The target is dihydrofolate reductase from Paucilactobacillus.

Target sequence: MIGFIWAEDLDGNIGSNGQLPWHLPADMARFKKLTTGHTIVMGKATYESMKRPLPKRRNIVLSSSLEERDGIEIVRNISELSKLLAGIDDDIYIIGGAGVFNSTVSMADHLFRTVIESRYNGDTKIPPIDYSNWRLIEQFDHAADEKNESGYRFETWQKLNVE

Starting minibinder sequence: PSALERALEVLAREAEKKGLRVRAFRDRGGRLYVYIRDLEDGETLPVSYPPAAGDEAIARNVRALADIVENSDREAAIDYLQIYYARQ

Structure prediction before any mutation:
Amino acid sequence: MIGFIWAEDLDGNIGSNGQLPWHLPADMARFKKLTTGHTIVMGKATYESMKRPLPKRRNIVLSSSLEERDGIEIVRNISELSKLLAGIDDDIYIIGGAGVFNSTVSMADHLFRTVIESRYNGDTKIPPIDYSNWRLIEQFDHAADEKNESGYRFETWQKLNVE
Amino acid sequence: PSALERALEVLAREAEKKGLRVRAFRDRGGRLYVYIRDLEDGETLPVSYPPAAGDEAIARNVRALADIVENSDREAAIDYLQIYYARQ
């Protein structure tokens, strides 16, 4: 399984530079639950924002320029990434950013989308996805609560005619 | 103390129990920096808030981080802080 995992607001924003981002502990808990013990794929900027690999996960970074370091595996281009992923007998989560999502959309067979039931001022959008090629197989809706300032839903989509 | 000052104090107290040191300051433009240093490896996870965010919204965010740190062991707390940055 190769899945995209991301969160977006009602306008498709996945990031907001210079503004207070949304804060949804429930979304972070779901991300941790889904990805722990599995493989994650990210771009250089996403890795550099974390400062170190996420623990208990296989960390793969797509970058032509990032220097080798302990705890991560670096692939230099899409061809190397595709070859590496084909040899992995595990669930794989592509976690972003937008450039990596754009470069890897044809590889994904699952979408794990969190929709935040608000509109934020954002500067980065999720790449266009033609959902007519996908089936919604699971959805859970949640109202705002004491710890989550907005309503949200968790969606799982499966690519049509995937074997 | 203000709601924000109380939230920062709680975050700092709970983080200290996990080997994390919290420092907060405002720059001359009014942007609030909250630095969370892992005392084991010396790495720092900065969080910053623009002045336009408002102290009440900032306080809610800081309380949510404090709750995560309080209810997690050290490894899980660091993991959640990293996930917060990875998804921004």
């Amino acid at each position: 399984m190769i899945g995209f995992i991301w969160a977006e607001d009602l306008d498709g924003n996945i990031g907001s530079n210079g503004q207070l981002p949304w804060h949804l502990p429930a979304d972070m808990a779901r991300f941790k639950k889904l990805t722990t013990g599995h493989t994650i794929v990210m771009g250089k900027a996403t890795y550099e924002s974390m400062k170190r690999p996420l623990p208990k996960r296989r960390n793969i970074v797509l970058s032509s320029s990032l220097e080798e370091r302990d705890g991560i595996e670096i692939v230099r281009n899409i061809s190397e990434l595709s070859k590496l992923l084909a040899g992995i007998d595990d669930d794989i989560y592509i976690i972003g950013g937008a450039g990596v999502f754009n470069s890897t959309v044809s590889m994904a067979d699952h979408l794990f989308r969190t929709v935040i039931e608000s509109r934020y001022n954002g500067d980065t959008k999720i790449p266009p996805i033609d959902y007519s090629n996908w089936r919604l197989i699971e959805q859970f809706d949640h109202a705002a609560d004491e710890k989550n300032e907005s309503g949200y839903r968790f969606e799982t989509w499966q690519k049509l005619n995937v074997e | 103390p203000s709601a924000l000052e109380r939230a920062l104090e709680v975050l700092a107290r709970e983080a200290e129990k996990k080997g994390l040191r919290v420092r907060a300051f405002r720059d001359r433009g009014g942007r609030l920096y909250v630095y969370i240093r892992d005392l084991e490896d010396g790495e720092t996870l900065p969080v910053s808030y623009p002045p336009a965010a408002g102290d009440e919204a900032i306080a809610r965010n800081v309380r949510a981080l404090a709750d995560i740190v309080e209810n997690s062991d050290r490894e899980a707390a660091i993991d959640y802080l990293q996930i917060y940055y990875a998804r921004q």

All structures and binding outcomes described here are computed, not measured.

## Positions 68, 82 and 87

What happens with valine in place of the binder's Ile68, phenylalanine in place of Gln82 and leucine in place of Arg87? On the target, Ile68 touches Met28, Gln82 hydrogen-bonds to the Arg52 and Pro53 backbone, and Arg87 pairs with Asp27 beside Trp6 and Phe31.

The combination is predicted to be very harmful, and no reliable complex emerges. Losing two polar anchors may be responsible, though no mutation is isolated.

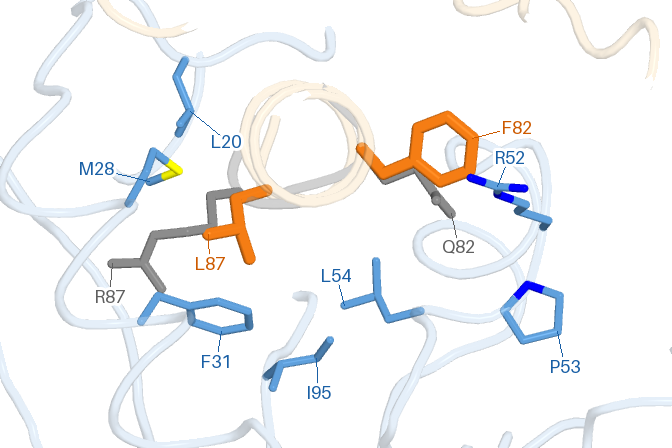
Leucine in place of Arg87 and phenylalanine in place of Gln82 near target Phe31, Arg52 and Pro53, with old side chains gray, new ones orange and target residues blue. Dashes in these pictures mark polar contacts in a single prediction; some don't hold up in repeat predictions, and the text doesn't count them.

## Positions 68, 75 and 84

How about tyrosine in place of Ile68, tryptophan in place of Glu75 and isoleucine in place of Tyr84? Ile68 and Tyr84 share target Met28, Tyr84 also meets target His23, and Glu75 pairs with target Lys56.

This variant badly underperforms the start in silico. Its placement is uncertain, so disturbed packing around Met28 is only a guess.

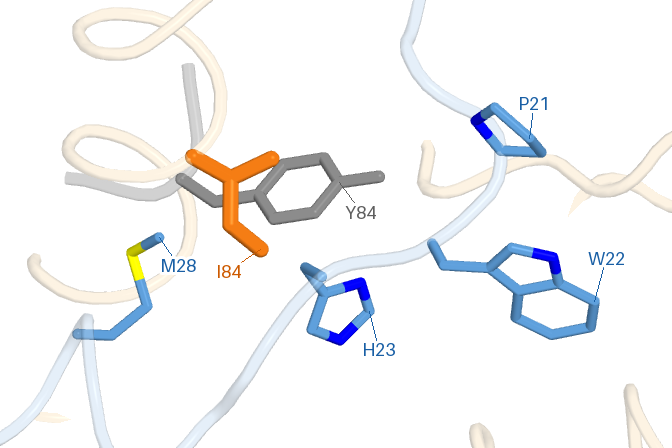
Isoleucine in place of Tyr84, with target His23 and Met28.

## Positions 57, 60 and 84

What if isoleucine in place of Tyr84 comes with valine in place of Ala57 and glutamine in place of Arg60? Besides Tyr84's contacts, Ala57 grazes target Leu20 and Arg60 forms a salt bridge with target Glu149.

The result is computed to be unfavorable, with no dependable structure. Isoleucine may be too short for position 84, but both variants carrying it have other mutations.

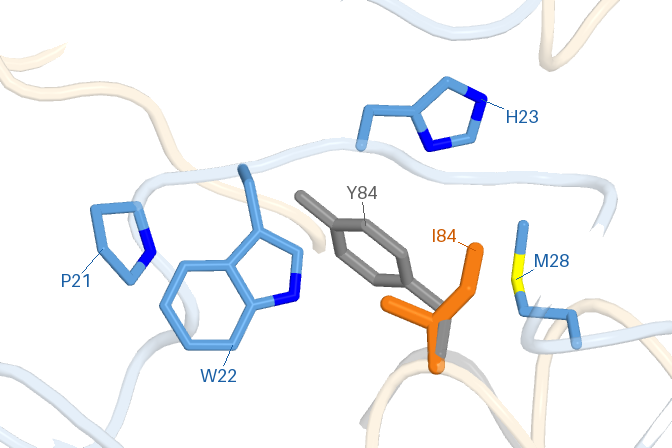
Isoleucine in place of Tyr84, near target Pro21, Trp22, His23 and Met28.

## Positions 38 and 82

What follows from serine in place of Asp38 and alanine in place of Gln82? Both original residues engage target Arg52, one through its charge and the other through its backbone.

The pair is predicted to be harmful. The binding geometry is unresolved, but these shorter side chains probably cannot make either link.

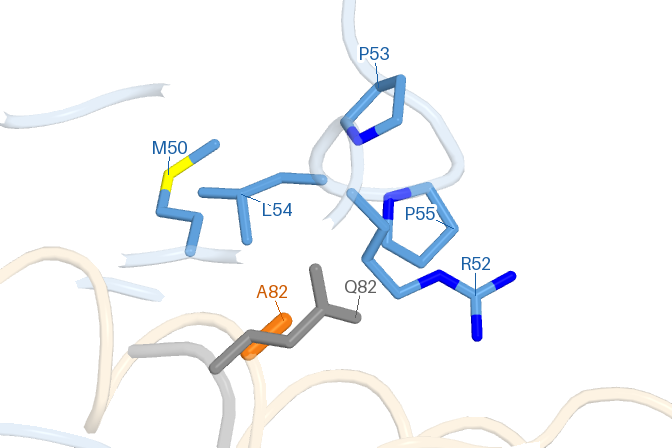
Alanine in place of Gln82, with target Arg52, Pro53 and Leu54.

## Positions 61, 64 and 68

How does the binder's second helix take methionine in place of Asn61, leucine in place of Ala64 and alanine in place of Ile68? The first two positions rest against target His23, the third against target Met28.

In silico, the variant underperforms by a wide margin, so the start remains the best design so far. No trustworthy contacts are available to explain why.

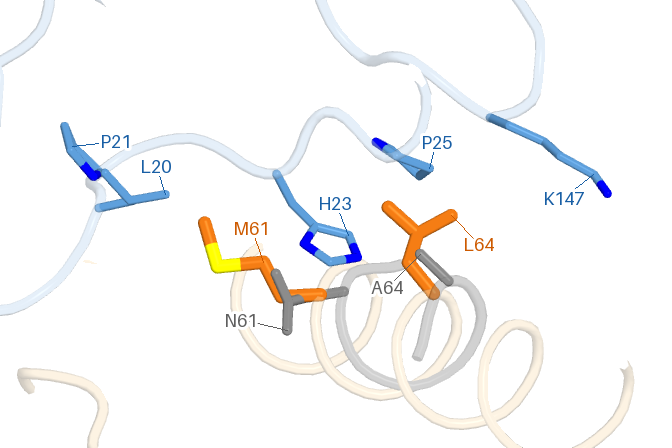
Leucine in place of Ala64 and methionine in place of Asn61, around target His23 and Pro25.

## Position 43

What does phenylalanine in place of Glu43 do? This glutamate, on the binder's third strand, only brushes target Lys51.

The mutation is predicted to be helpful and is carried forward. The ring lies against target Lys51 and Arg52, and binder Gln82 gains a hydrogen bond to the target's Met50 backbone. Lysine and arginine have long hydrocarbon stems, which probably offer the ring a useful surface.

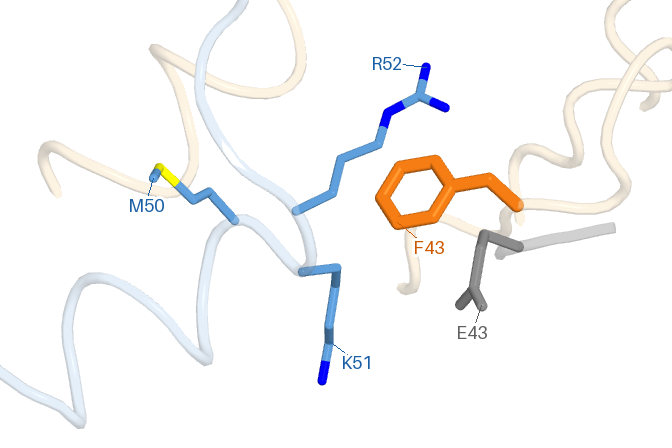
Phenylalanine in place of Glu43, with target Met50, Lys51 and Arg52.

## Position 78

And tyrosine in place of Ile78? This third-helix isoleucine makes only glancing contact with target Arg52.

It is computed to be unfavorable against the best design so far, so Ile78 stays. The modelled complex is too uncertain to supply a reason.

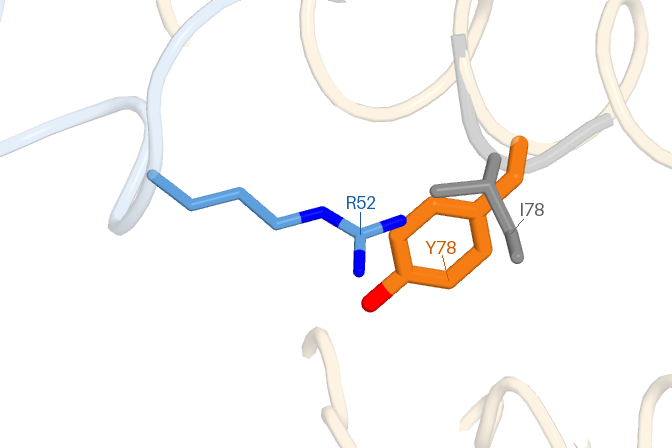
Tyrosine in place of Ile78, beside target Arg52.

## Positions 83 and 86

What comes of leucine in place of Ile83 and glutamine in place of Ala86? Ile83 nestles among target Met28, Phe31, Lys32 and Leu54, while Ala86 touches target Met50.

Together they are predicted to be very harmful, leaving no convincing bound arrangement. This largely nonpolar surface may need isoleucine's particular shape, alanine's small size, or both.

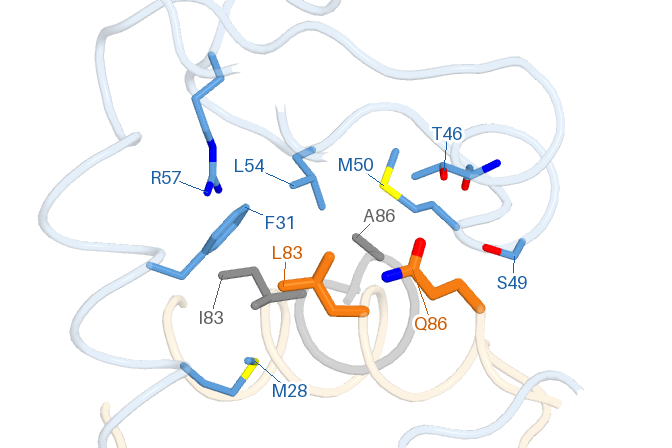
Leucine in place of Ile83 and glutamine in place of Ala86, with target Met28, Phe31, Met50 and Leu54.

## Position 76

How does glutamate in place of Ala76 fare? The alanine sits on the third helix, just within reach of target Lys32.

This variant outperforms the best design so far in silico and replaces it. Glu76 forms a salt bridge with Lys32, while binder Arg60 and Glu75 lose theirs to target Glu149 and Lys56. The new pair, adjoining the nonpolar core, may be worth more than those lost.

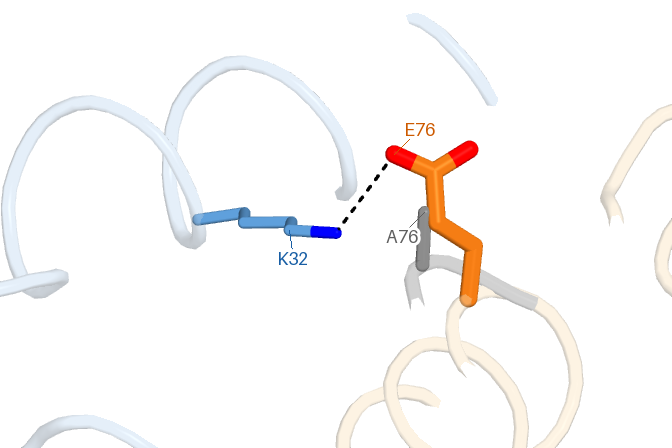
Glutamate in place of Ala76, beside target Lys32.

## Position 49

What should we expect from glutamine in place of Tyr49? In the best design so far, this third-strand tyrosine has no lasting contact with the target.

The mutation is computed to be strongly unfavorable. Glutamine makes no lasting contact either, and gains elsewhere, such as binder Asp38 pairing with target Arg52, do not explain the result. Perhaps the ring supports the binder's own fold.

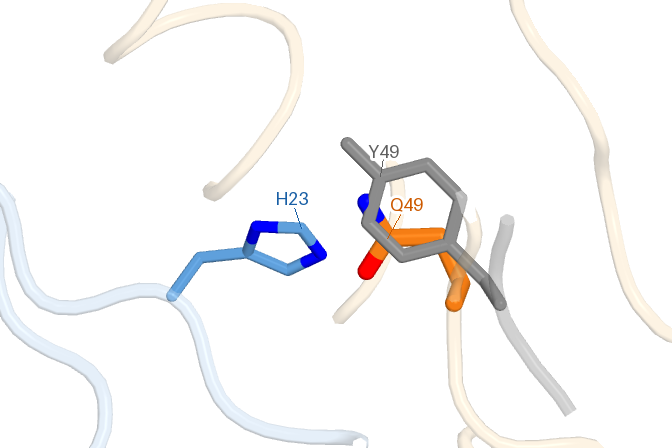
Glutamine in place of Tyr49, with target His23 and the previous binder overlaid on the new pose.

## Position 87

What about valine in place of Arg87, on its own? The arginine extends from the third helix to target Trp6, Phe31 and Asp27.

The variant underperforms in silico. Valine scarcely reaches Asp27, and the second helix's contacts shift, with binder Ile68 leaving target Met28. This pocket appears to reward length and positive charge, a combination the earlier leucine also lacks.

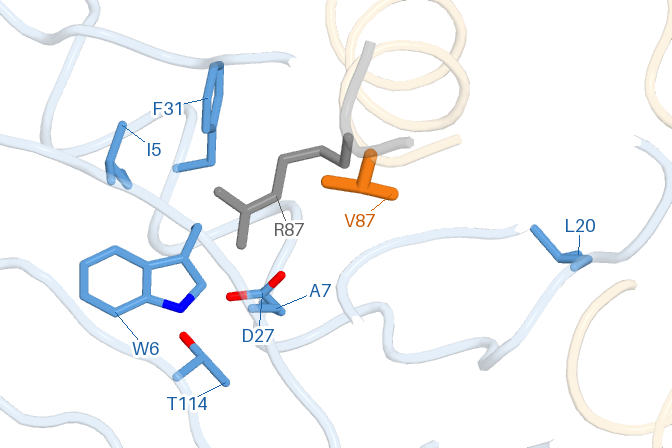
Valine in place of Arg87, among target Trp6, Asp27 and Phe31.

## Positions 79 and 85

Where do glutamate in place of Asp79 and lysine in place of Tyr85 lead? Asp79 pairs with target Lys32 and Arg57 and touches Pro55, while Tyr85's backbone hydrogen-bonds to target Ser49.

The pair is computed to be highly favorable, and both are kept. Those contacts persist, with added packing of Glu79 against Lys32 and Lys85 against Ser49. Binder Tyr84 also gains a hydrogen bond to the target's Leu20 backbone. Glutamate's extra reach may suit the basic patch, but either mutation could account for the gain.

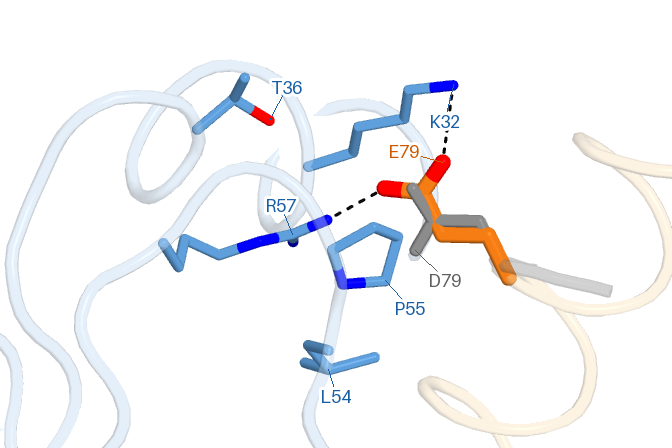
Glutamate in place of Asp79, with target Lys32, Pro55 and Arg57.

## Position 45

What changes with methionine in place of Leu45? This third-strand leucine lies against target Met50 and Lys51.

The swap is predicted to be harmful, so leucine stays. Methionine keeps both neighbors, but elsewhere binder Asp67 loses target His23 and Lys147, and binder Tyr80 loses target Ala29. The more flexible side chain may seat the binder differently.

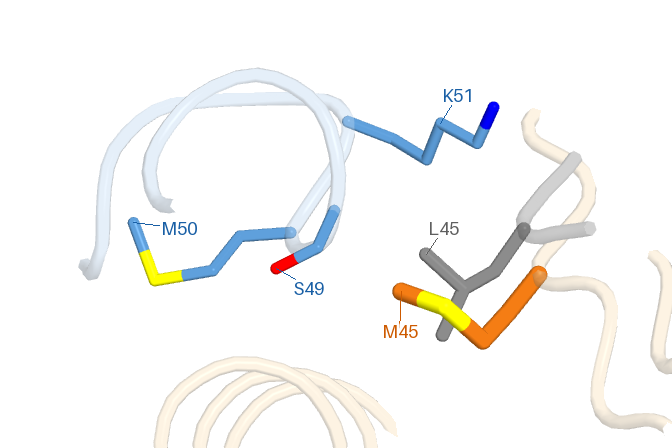
Methionine in place of Leu45, with target Ser49, Met50 and Lys51.

## Positions 53, 57 and 84

What results from methionine in place of Ala53, glutamate in place of Ala57 and arginine in place of Tyr84? Ala53 touches target Asn17, and Ala57 has no regular partner. Tyr84 lies against target Leu20 and Met28 and hydrogen-bonds to the Leu20 backbone.

The trio is predicted to be helpful and joins the best design so far. Met53 covers target Asn17 and Gln19, Glu57 skims Ser16 and Asn17, and Arg84 bonds to the backbone of both Leu20 and Trp22. Binder Lys85 loses its hydrogen bond to target Ser49. A fuller grip on the target loop around Leu20 may explain the gain, which belongs to the three as a group.

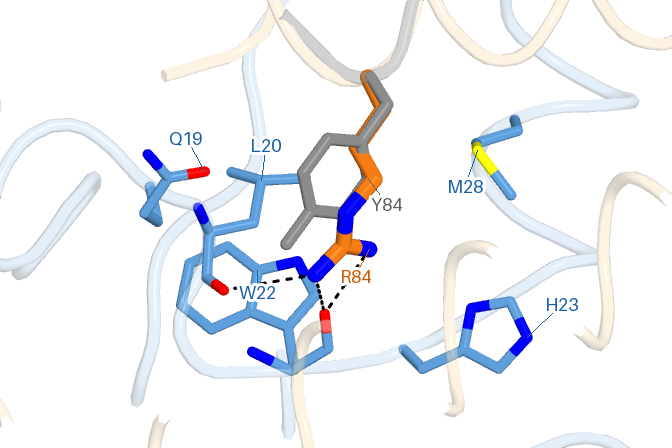
Arginine in place of Tyr84, with target Leu20, Trp22 and Met28.

## Position 71

What is the effect of aspartate in place of Asn71? This second-helix asparagine lightly touches target Lys147.

The variant greatly underperforms in silico and is set aside. Aspartate finds no stable target partner and, despite some gains elsewhere, binder Ser48, Tyr49 and Pro50 lose contacts with target Gln19 and Asn17. The added charge may shift the binder, though the local contacts leave the large effect unexplained.

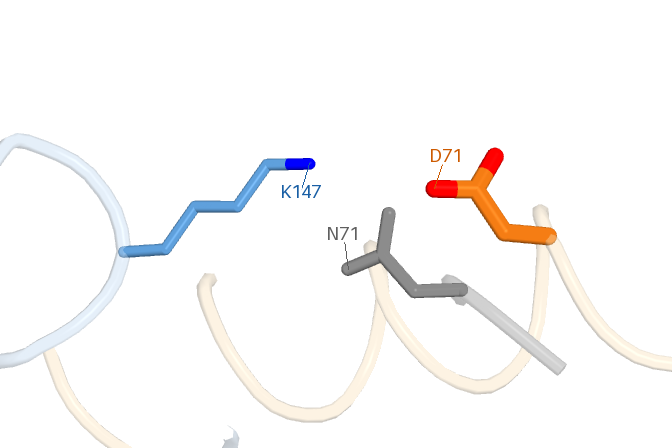
Aspartate in place of Asn71, with target Lys147.

## What the target wants

The best design overall is computed to be far more favorable than the start. It carries Phe43, Met53, Glu57, Glu76, Glu79, Arg84 and Lys85.

Final sequence: PSALERALEVLAREAEKKGLRVRAFRDRGGRLYVYIRDLEDGFTLPVSYPPAMGDEEIARNVRALADIVENSDREEAIEYLQIRKARQ

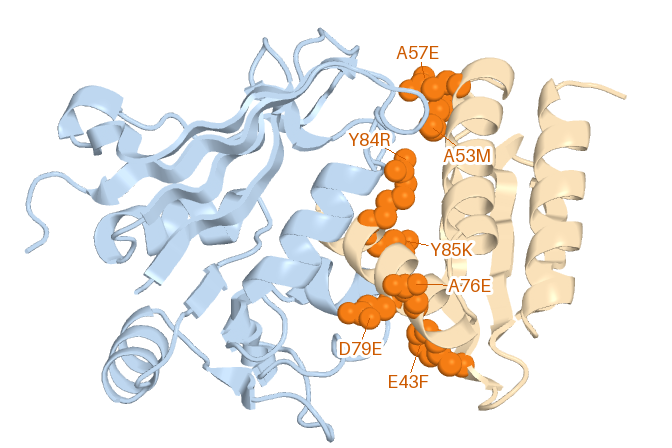
The final complex, with the target pale blue, the binder pale orange and side chains that differ from the start as orange spheres.

The predictions favor an interface built on the binder's third helix. Long, positive Arg87 reaches target Asp27, while acidic residues at 76 and 79 meet target Lys32, with 79 also reaching Arg57. Binder Ile68, Tyr80, Ile83 and small Ala86 cover the nonpolar surface of target Met28, Phe31, Met50 and Leu54. Long hydrogen-bond donors at 82 and 84 engage the target's backbone. Of these positions, only 76 and 87 are tested alone.

Around that core, the predictions favor an aromatic ring at binder position 43 and leucine at 45, both against target Lys51, and accommodate methionine at 53 beside target Asn17 and Gln19. They argue against nonpolar replacements for Arg87, tyrosine at 78, and the tested combinations that alter Ile68, Gln82 or Ile83. They also disfavor glutamine at 49 and aspartate at 71, so a residue with little visible contact is not necessarily free to change.